# Designing a minibinder for an anti-sigma factor antagonist

A phenylalanine sits on a surface loop of our target, an anti-sigma factor antagonist from Xanthobacter, beside helices bearing both nonpolar and basic side chains. The binder has 85 residues, with three helices and an acidic loop linking the first two.

Target sequence: MKIEKKSLGPDLVLVVLDGRLDIGGAAQVEPEFKAACAEAQVLLVDLSGTPFMASIGIRLLLAGAKGLHRKGGVMRLFACDPQVEKVLRATGVDQLVSIYGTRDEALAVAGVSPASPTAT

Starting binder: QNNYYKQLIAEFEAGFDVDEFNFDDDDDEEDDEEWREFNKQMKKQLKKVLEEFRKNGESKEEAGKKIARVLRTLVSKLAKKLKKR

The predicted pose of the binder on its target:
């Protein structure tokens, strides 16, 4: 399992997860995922490459959301595999962490000022 | 069998200890009471579900549904308390 962390701004971090969020996958990405949560006020999590979400994966997301909530930040998930989205909704994660269909939807909610144009 | 509930039991079949599935490792002094109660109930209830699964030979689907119910109940309660709406 692989993780890519990308700063999109001082307080905006994108994390891309590629692989299964099982015991091994979660353990491999946890240090960098925790670091991303610590750096961000808004953490966007791309789940398009994650076809499987075990309970330990749910724990990883909830732990990150806890850290973000403590500092007034938020976590947003997007591009979920249909089966993973069903797991996230069945476990109630969607009531703590917002889930979007695409990166653009997650970005539009996260940081676009009400009057801000998208292009200069 | 394309039942997504089976994803929730997978690591526990591999022998993962439920005592490691928690949020109380090193920062309880700064945790809100809501997060501490959430962690306490989640660990307690998941441990009970897994004991029943291992002892009674429940199907993976049934055990996964119980895990989902535990998490949904506790996460929903937590989210309500944290958002105040």
């Amino acid at each position: 399992m692989k993780i890519e962390k990308k700063s999109l701004g001082p307080d905006l971090v994108l994390v891309v997860l590629d692989g299964r969020l099982d015991i091994g996958g979660a353990a491999q990405v946890e240090p960098e995922f925790k670091a991303a949560c610590a750096e961000a006020q808004v953490l966007l999590v791309d789940l398009s490459g994650t076809p499987f979400m075990a309970s330990i994966g749910i724990r990883l997301l909830l732990a990150g959301a806890k850290g973000l909530h403590r500092k007034g930040g938020v976590m947003r998930l997007f591009a979920c595999d249909p089966q993973v989205e069903k797991v996230l909704r069945a476990t109630g994660v969607d009531q703590l962490v917002s889930i979007y269909g695409t990166r653009d939807e997650a970005l539009a909610v996260a940081g676009v000022s009400p009057a801000s144009p998208t292009a200069t | 069998q394309n039942n997504y509930y089976k994803q929730l039991i997978a690591e526990f079949e591999a022998g993962f200890d439920v005592d490691e599935f928690n949020f109380d490792d090193d920062d309880d002094e700064e945790d809100d009471e809501e997060w501490r109660e959430f962690n306490k109930q989640m660990k307690k209830q998941l441990k009970k579900v897994l004991e029943e699964f291992r002892k009674n030979g429940e199907s993976k689907e049934e055990a996964g549904k119980k895990i989902a119910r535990v998490l949904r109940t506790l996460v929903s309660k937590l989210a309500k308390k944290l958002k105040k709406r």

All structures here are predicted, and changes in binding come from a computational assessment of them, not from measurement. Each round mutates the best binder so far, called the baseline.

## The binder's helices and acidic loop

Round 1 makes F12->A and A68->V. Binder F12 rests on target S55, and binder A68 on target A90. The predicted interaction loses strength against the baseline. The valine still meets A90, but the new alanine has no stable partner, so losing the ring may be the cost.

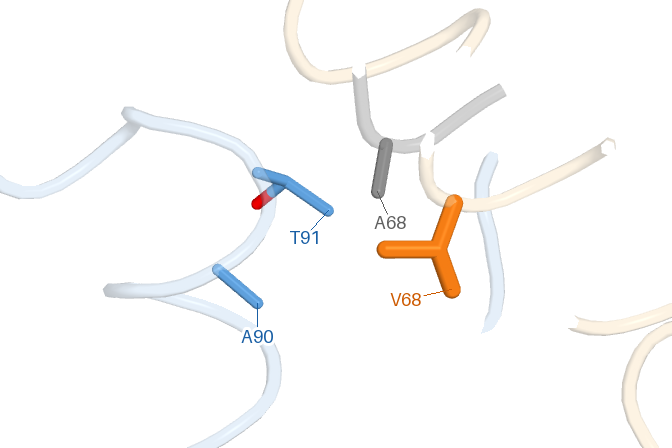
A68->V near target A90 and T91, with the old side chain gray, the new one orange and target residues blue. The close-ups each come from a single predicted structure, whose polar contacts are dashed; the text goes by what most predictions agree on, which may be fewer bonds.

Round 2 combines Q7->L, D27->E and V75->F. The glutamine hydrogen-bonds to the backbone of target M53, the aspartate pairs with target R70, and the valine touches target L62 and G92. Carrying these, the binder forms a far weaker predicted interaction. The phenylalanine also reaches target I58, V93 and L96, but the hydrogen bond and salt bridge vanish. Wider contact need not mean better fit.

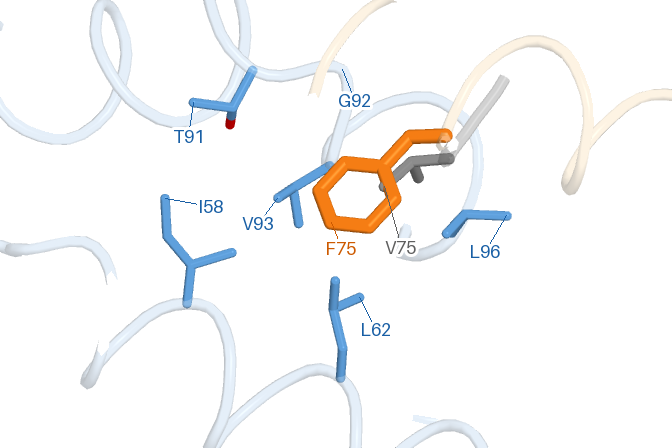
V75->F among target I58, L62, T91, G92, V93 and L96.

In round 3, the binder is altered by N2->S, Q7->L and I67->V. Its Q7 lies against target F52 and V87, while the other two graze target Q83 and S55. Its modelled grip stays about the same. The leucine keeps the packing without the hydrogen bond, suggesting that this bond is dispensable.

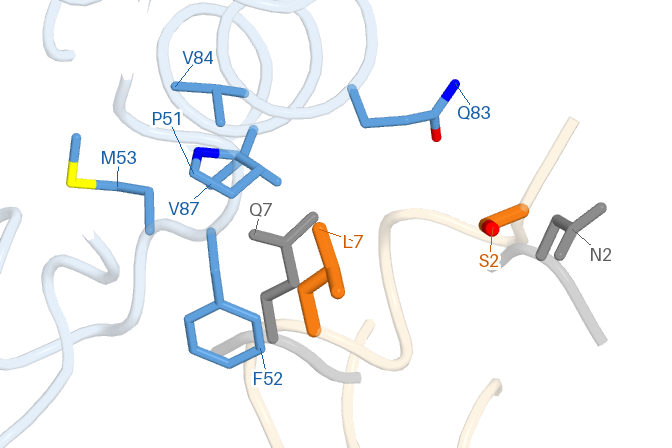
Q7->L and N2->S near target F52, M53, Q83 and V87.

Round 4 assesses A10->F and R72->Y. The alanine touches target F52, and the arginine lies along target A90 to G92, bonding to the R89 backbone. The binder is predicted to perform like the baseline. The tyrosine covers the same stretch and bonds to target Q95 instead, plausibly an even trade.

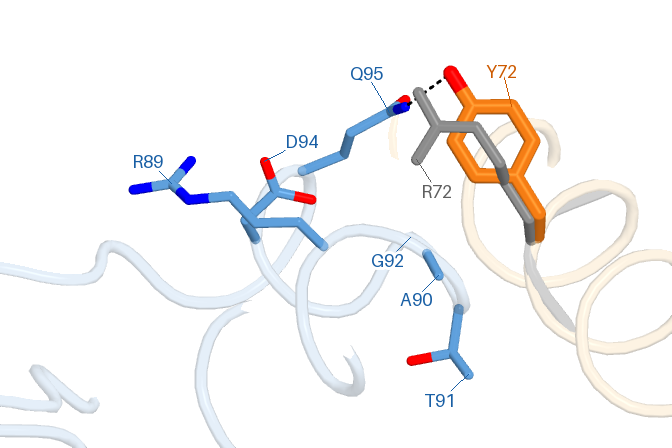
R72->Y beside target R89 to G92 and Q95.

Round 5 brings F23->Y, in the loop against target R59, L62 and A63, and L82->A, against target H69. Grafting these onto the baseline leaves its computed grip essentially unchanged. The tyrosine only brushes R59, but a new salt bridge from binder E34 to target K66 may compensate.

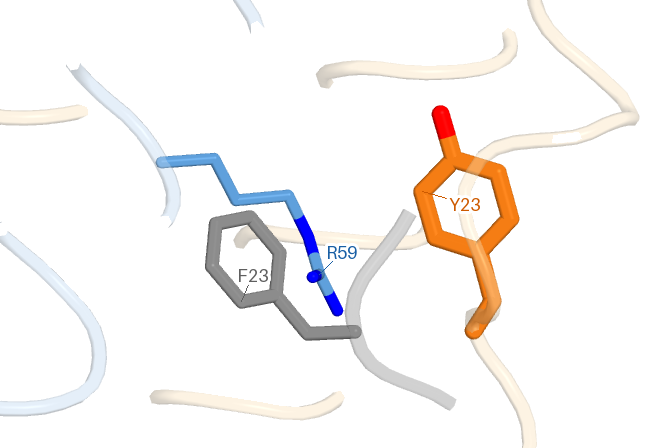
F23->Y near target R59, with the old binder laid onto the new pose.

Round 6 makes F16->V, which starts against target I23 and I56, and L71->N, against target T91. The modelled interaction loses strength. The valine loses both partners, while the asparagine stays on T91. Both mutations remove nonpolar surface, a likely cause.

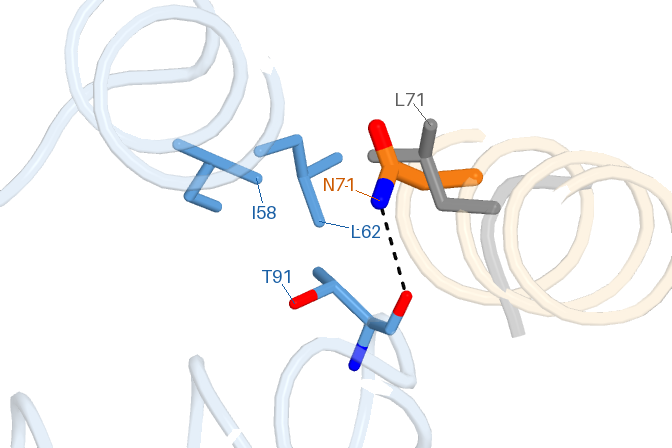
L71->N near target I58, L62 and T91.

Round 7 revisits two positions with F23->L, facing target R59, L62 and A63, and L71->F, facing target T91. With these, the predicted interaction roughly matches the baseline's. The loop contacts fade while the new ring adds target S55, I58 and L62, perhaps balancing out. The starting design remains the baseline.

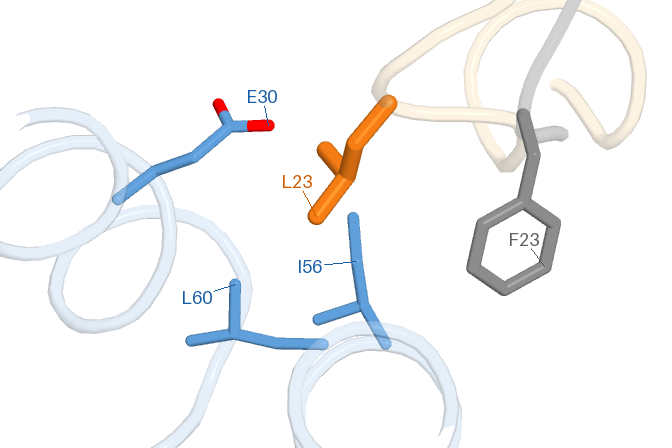
F23->L near target E30, I56 and L60, with the old binder laid onto the new pose.

## Helix 1 and the loops

In round 8, the binder takes D17->E in helix 1 and G57->K in a loop, neither steadily touching the target. Its predicted grip tightens, and both mutations carry forward. Neither new residue has a stable partner, but binder Y4 gains target F52 and V84 and a hydrogen bond to the M53 backbone. The effect appears indirect, and the contacts do not show how it arises.

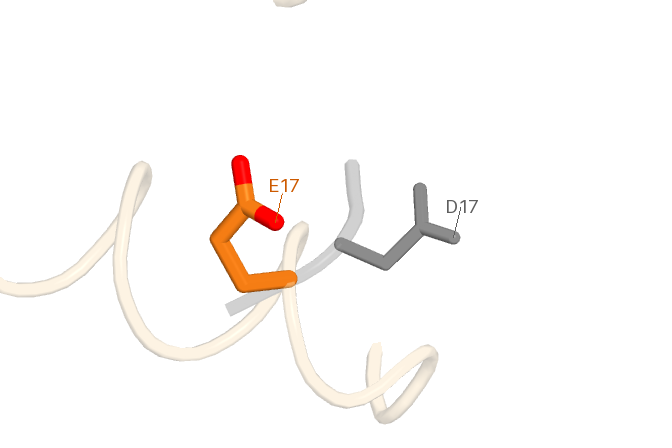
D17->E, with the old binder laid onto the new pose and no target residue close enough to draw.

Round 9 assesses A10->V, F21->Y and R85->Q. Of these, only F21 now holds the target, at I56. The binder is predicted to outperform the baseline and replaces it. The tyrosine lies on target S55 and I56 and hydrogen-bonds to the I56 backbone. Adding a hydroxyl while keeping the ring plausibly helps, although its effect is not isolated.

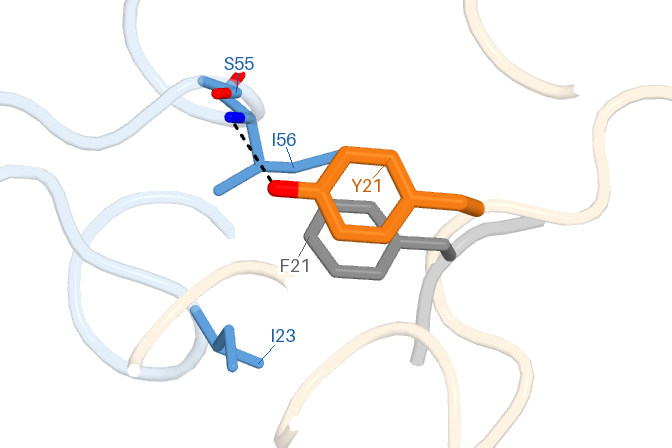
F21->Y beside target I23, S55 and I56.

## The helical faces

Round 10 brings L8->T, V75->E and L78->M. Binder L8 now meets target F52 and A54, binder V75 meets target L62 and G92, and binder L78 grazes target L96. Grafting these on greatly loosens the predicted grip. No reliable bound arrangement emerges, so we can only suspect that a charge beside L62, or a smaller, polar residue beside F52, is costly.

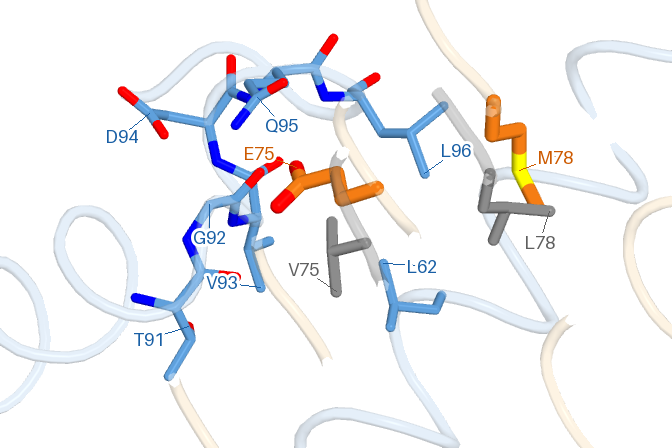
V75->E and L78->M laid onto the earlier pose, near target L62, G92 and L96.

Round 11 makes F38->H, in helix 2 against target L62, and L71->I, against target T91. The computed interaction loses strength. The binder shifts, its histidine loses L62, and its Y4 leaves target F52. The more polar ring probably suits a leucine partner less well.

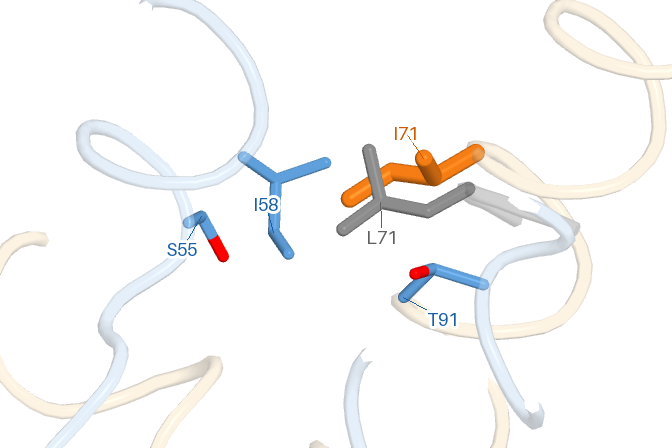
L71->I near target S55, I58 and T91.

Round 12 combines L8->G, F23->H and I67->M. The leucine contacts target F52 and A54, the phenylalanine target I56 and R59, and the isoleucine skims target S55. Carrying these, the binder forms a far weaker modelled interaction. It shifts, and none of the new residues holds a contact. Glycine may hurt twice, removing a side chain and destabilizing the helix.

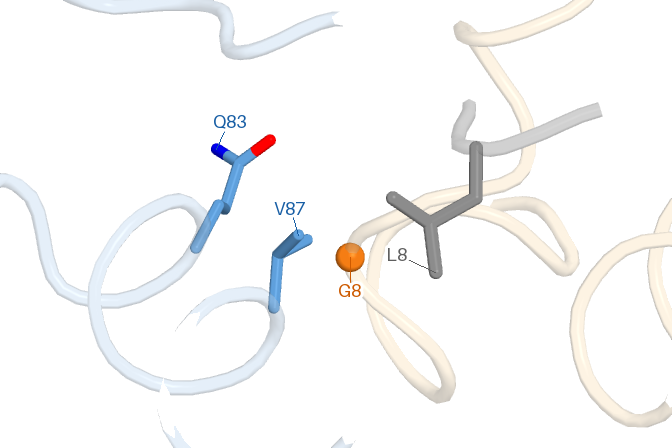
L8->G near target Q83 and V87, with the old binder laid onto the new pose.

In round 13, the binder is altered by Y4->D, L8->D and I67->L. The tyrosine nestles among target F52, Q83, V84 and V87, the leucine shares F52, and the isoleucine skims target S55. The predicted grip loosens sharply. The binder moves, with all three positions disengaged. Short, charged aspartates are probably poor covers for this largely nonpolar patch.

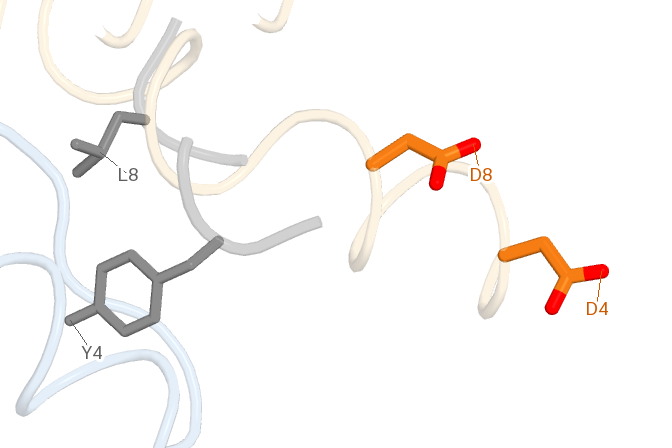
Y4->D and L8->D, with the old binder laid onto the new pose and no target residue close enough to draw.

Round 14 assesses E11->R, L46->V and A79->V. The glutamate touches target F52, A54 and the like-charged D22, the leucine grazes target S55, and the alanine meets target Q95. The binder is predicted to fall far below the baseline. The arginine finds no steady partner, the pose shifts, and binder Y4 leaves F52. The longer side chain may fit poorly.

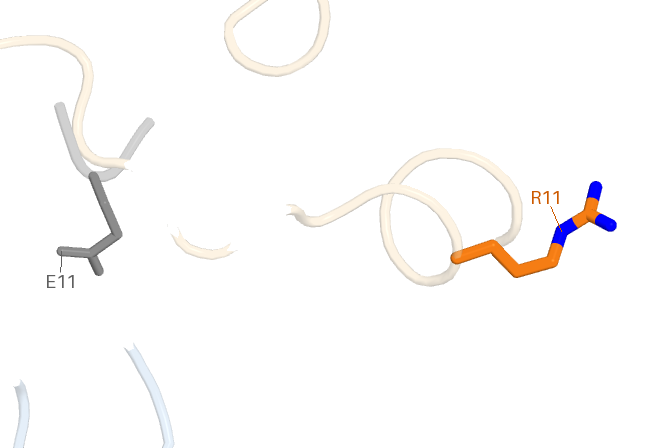
E11->R, with the old binder laid onto the new pose and no target residue close enough to draw.

## The acidic loop and the surrounding helices

Round 15 brings Q1->S, E20->S and A68->V. The glutamine has no stable partner, the glutamate touches target I23, and the alanine just reaches target A90 and T91. Grafting these on improves the predicted grip, giving a new baseline. The valine now sits against both residues, perhaps filling a gap. It also appeared in round 1's losing pair, so its companions or the background probably matter.

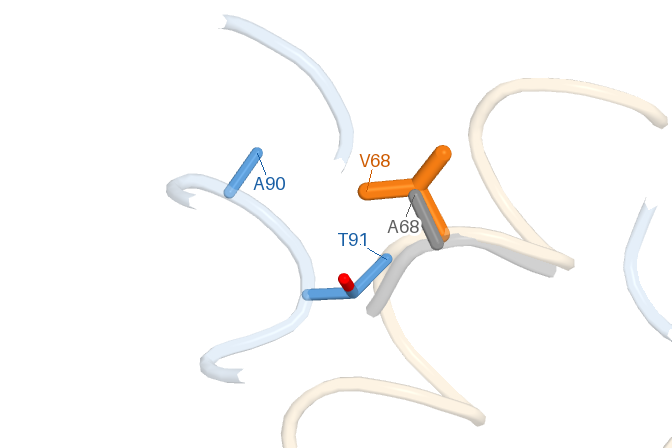
A68->V beside target A90 and T91.

Round 16 makes E11->R, Y21->M and L78->I. The glutamate and tyrosine hydrogen-bond to the target backbone at I23 and I56 respectively, and the leucine touches target L96. The modelled interaction loses much of its strength. The arginine pairs with target D22 but approaches the positive R20, and both backbone bonds disappear. These costs probably outweigh the salt bridge.

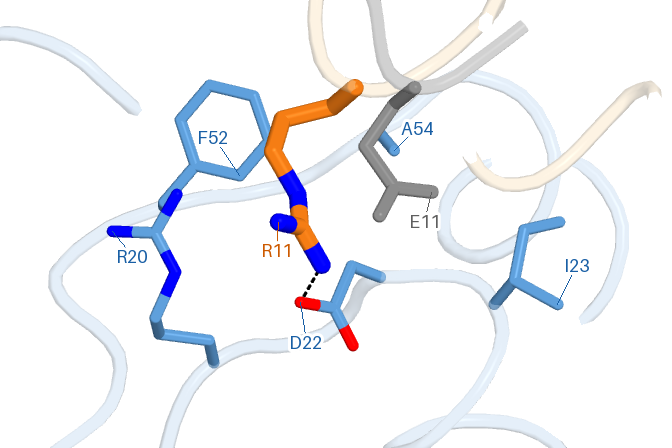
E11->R among target R20, D22, I23, F52 and A54.

Round 17 combines Y4->R, Y21->K and D26->N. The tyrosines bond to the target backbone at M53 and I56, and the aspartate pairs with target R59. With these mutations, the predicted interaction is far weaker. The arginine keeps only target V87, and the other two lose their partners. Flexible, charged chains seem unable to replace the rings.

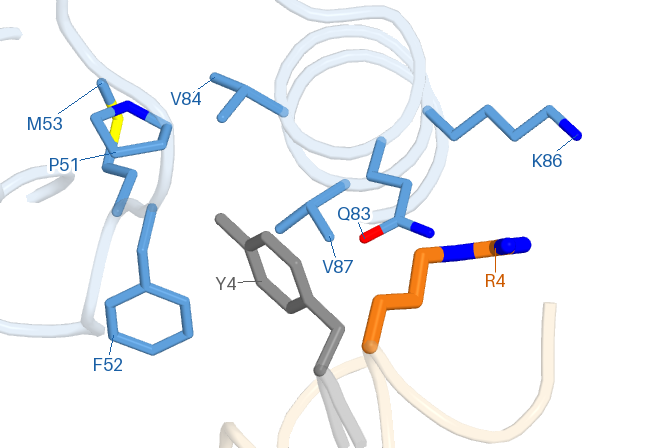
Y4->R near target F52, M53, Q83, V84 and V87.

In round 18, the binder takes D31->E, at a position brushing target R70, and F38->H, against target L62. Its computed grip loosens greatly. Histidine again loses L62, and binder D32 loses its salt bridge to target K66. Either loss may contribute.

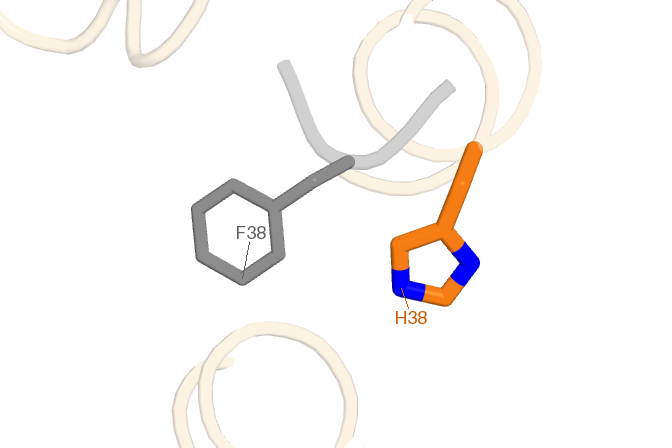
F38->H, with the old binder laid onto the new pose and no target residue close enough to draw.

## The whole interface

The best design comes from round 15 and is predicted to bind far better than the start. It carries Q1->S, A10->V, D17->E, E20->S, F21->Y, G57->K, A68->V and R85->Q.

Final binder: SNNYYKQLIVEFEAGFEVDSYNFDDDDDEEDDEEWREFNKQMKKQLKKVLEEFRKNKESKEEAGKKIVRVLRTLVSKLAKKLKKQ

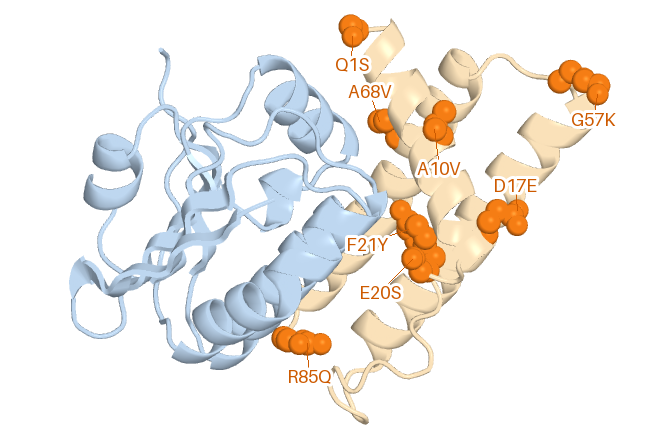
The final complex, with the target pale blue, the binder pale orange and side chains that differ from the start as orange spheres.

Because mutations came in groups, preferences at single positions are inferences. The predictions favor covering target F52 with binder Y4 and L8, and bonding to the target backbone through binder Y4, E11 and Y21. They favor nonpolar side chains at binder positions 38, 68, 71 and 75, facing target L62 and A90 to G92. The best design's acidic loop also pairs with target K34, R59, K66 and R70, while binder positions 7, 23 and 72 tolerate some change in the starting background.

The predictions disfavor variants with charge at binder positions 4, 21 or 75, small or polar residues at 8, arginine at 11, or histidine at 38.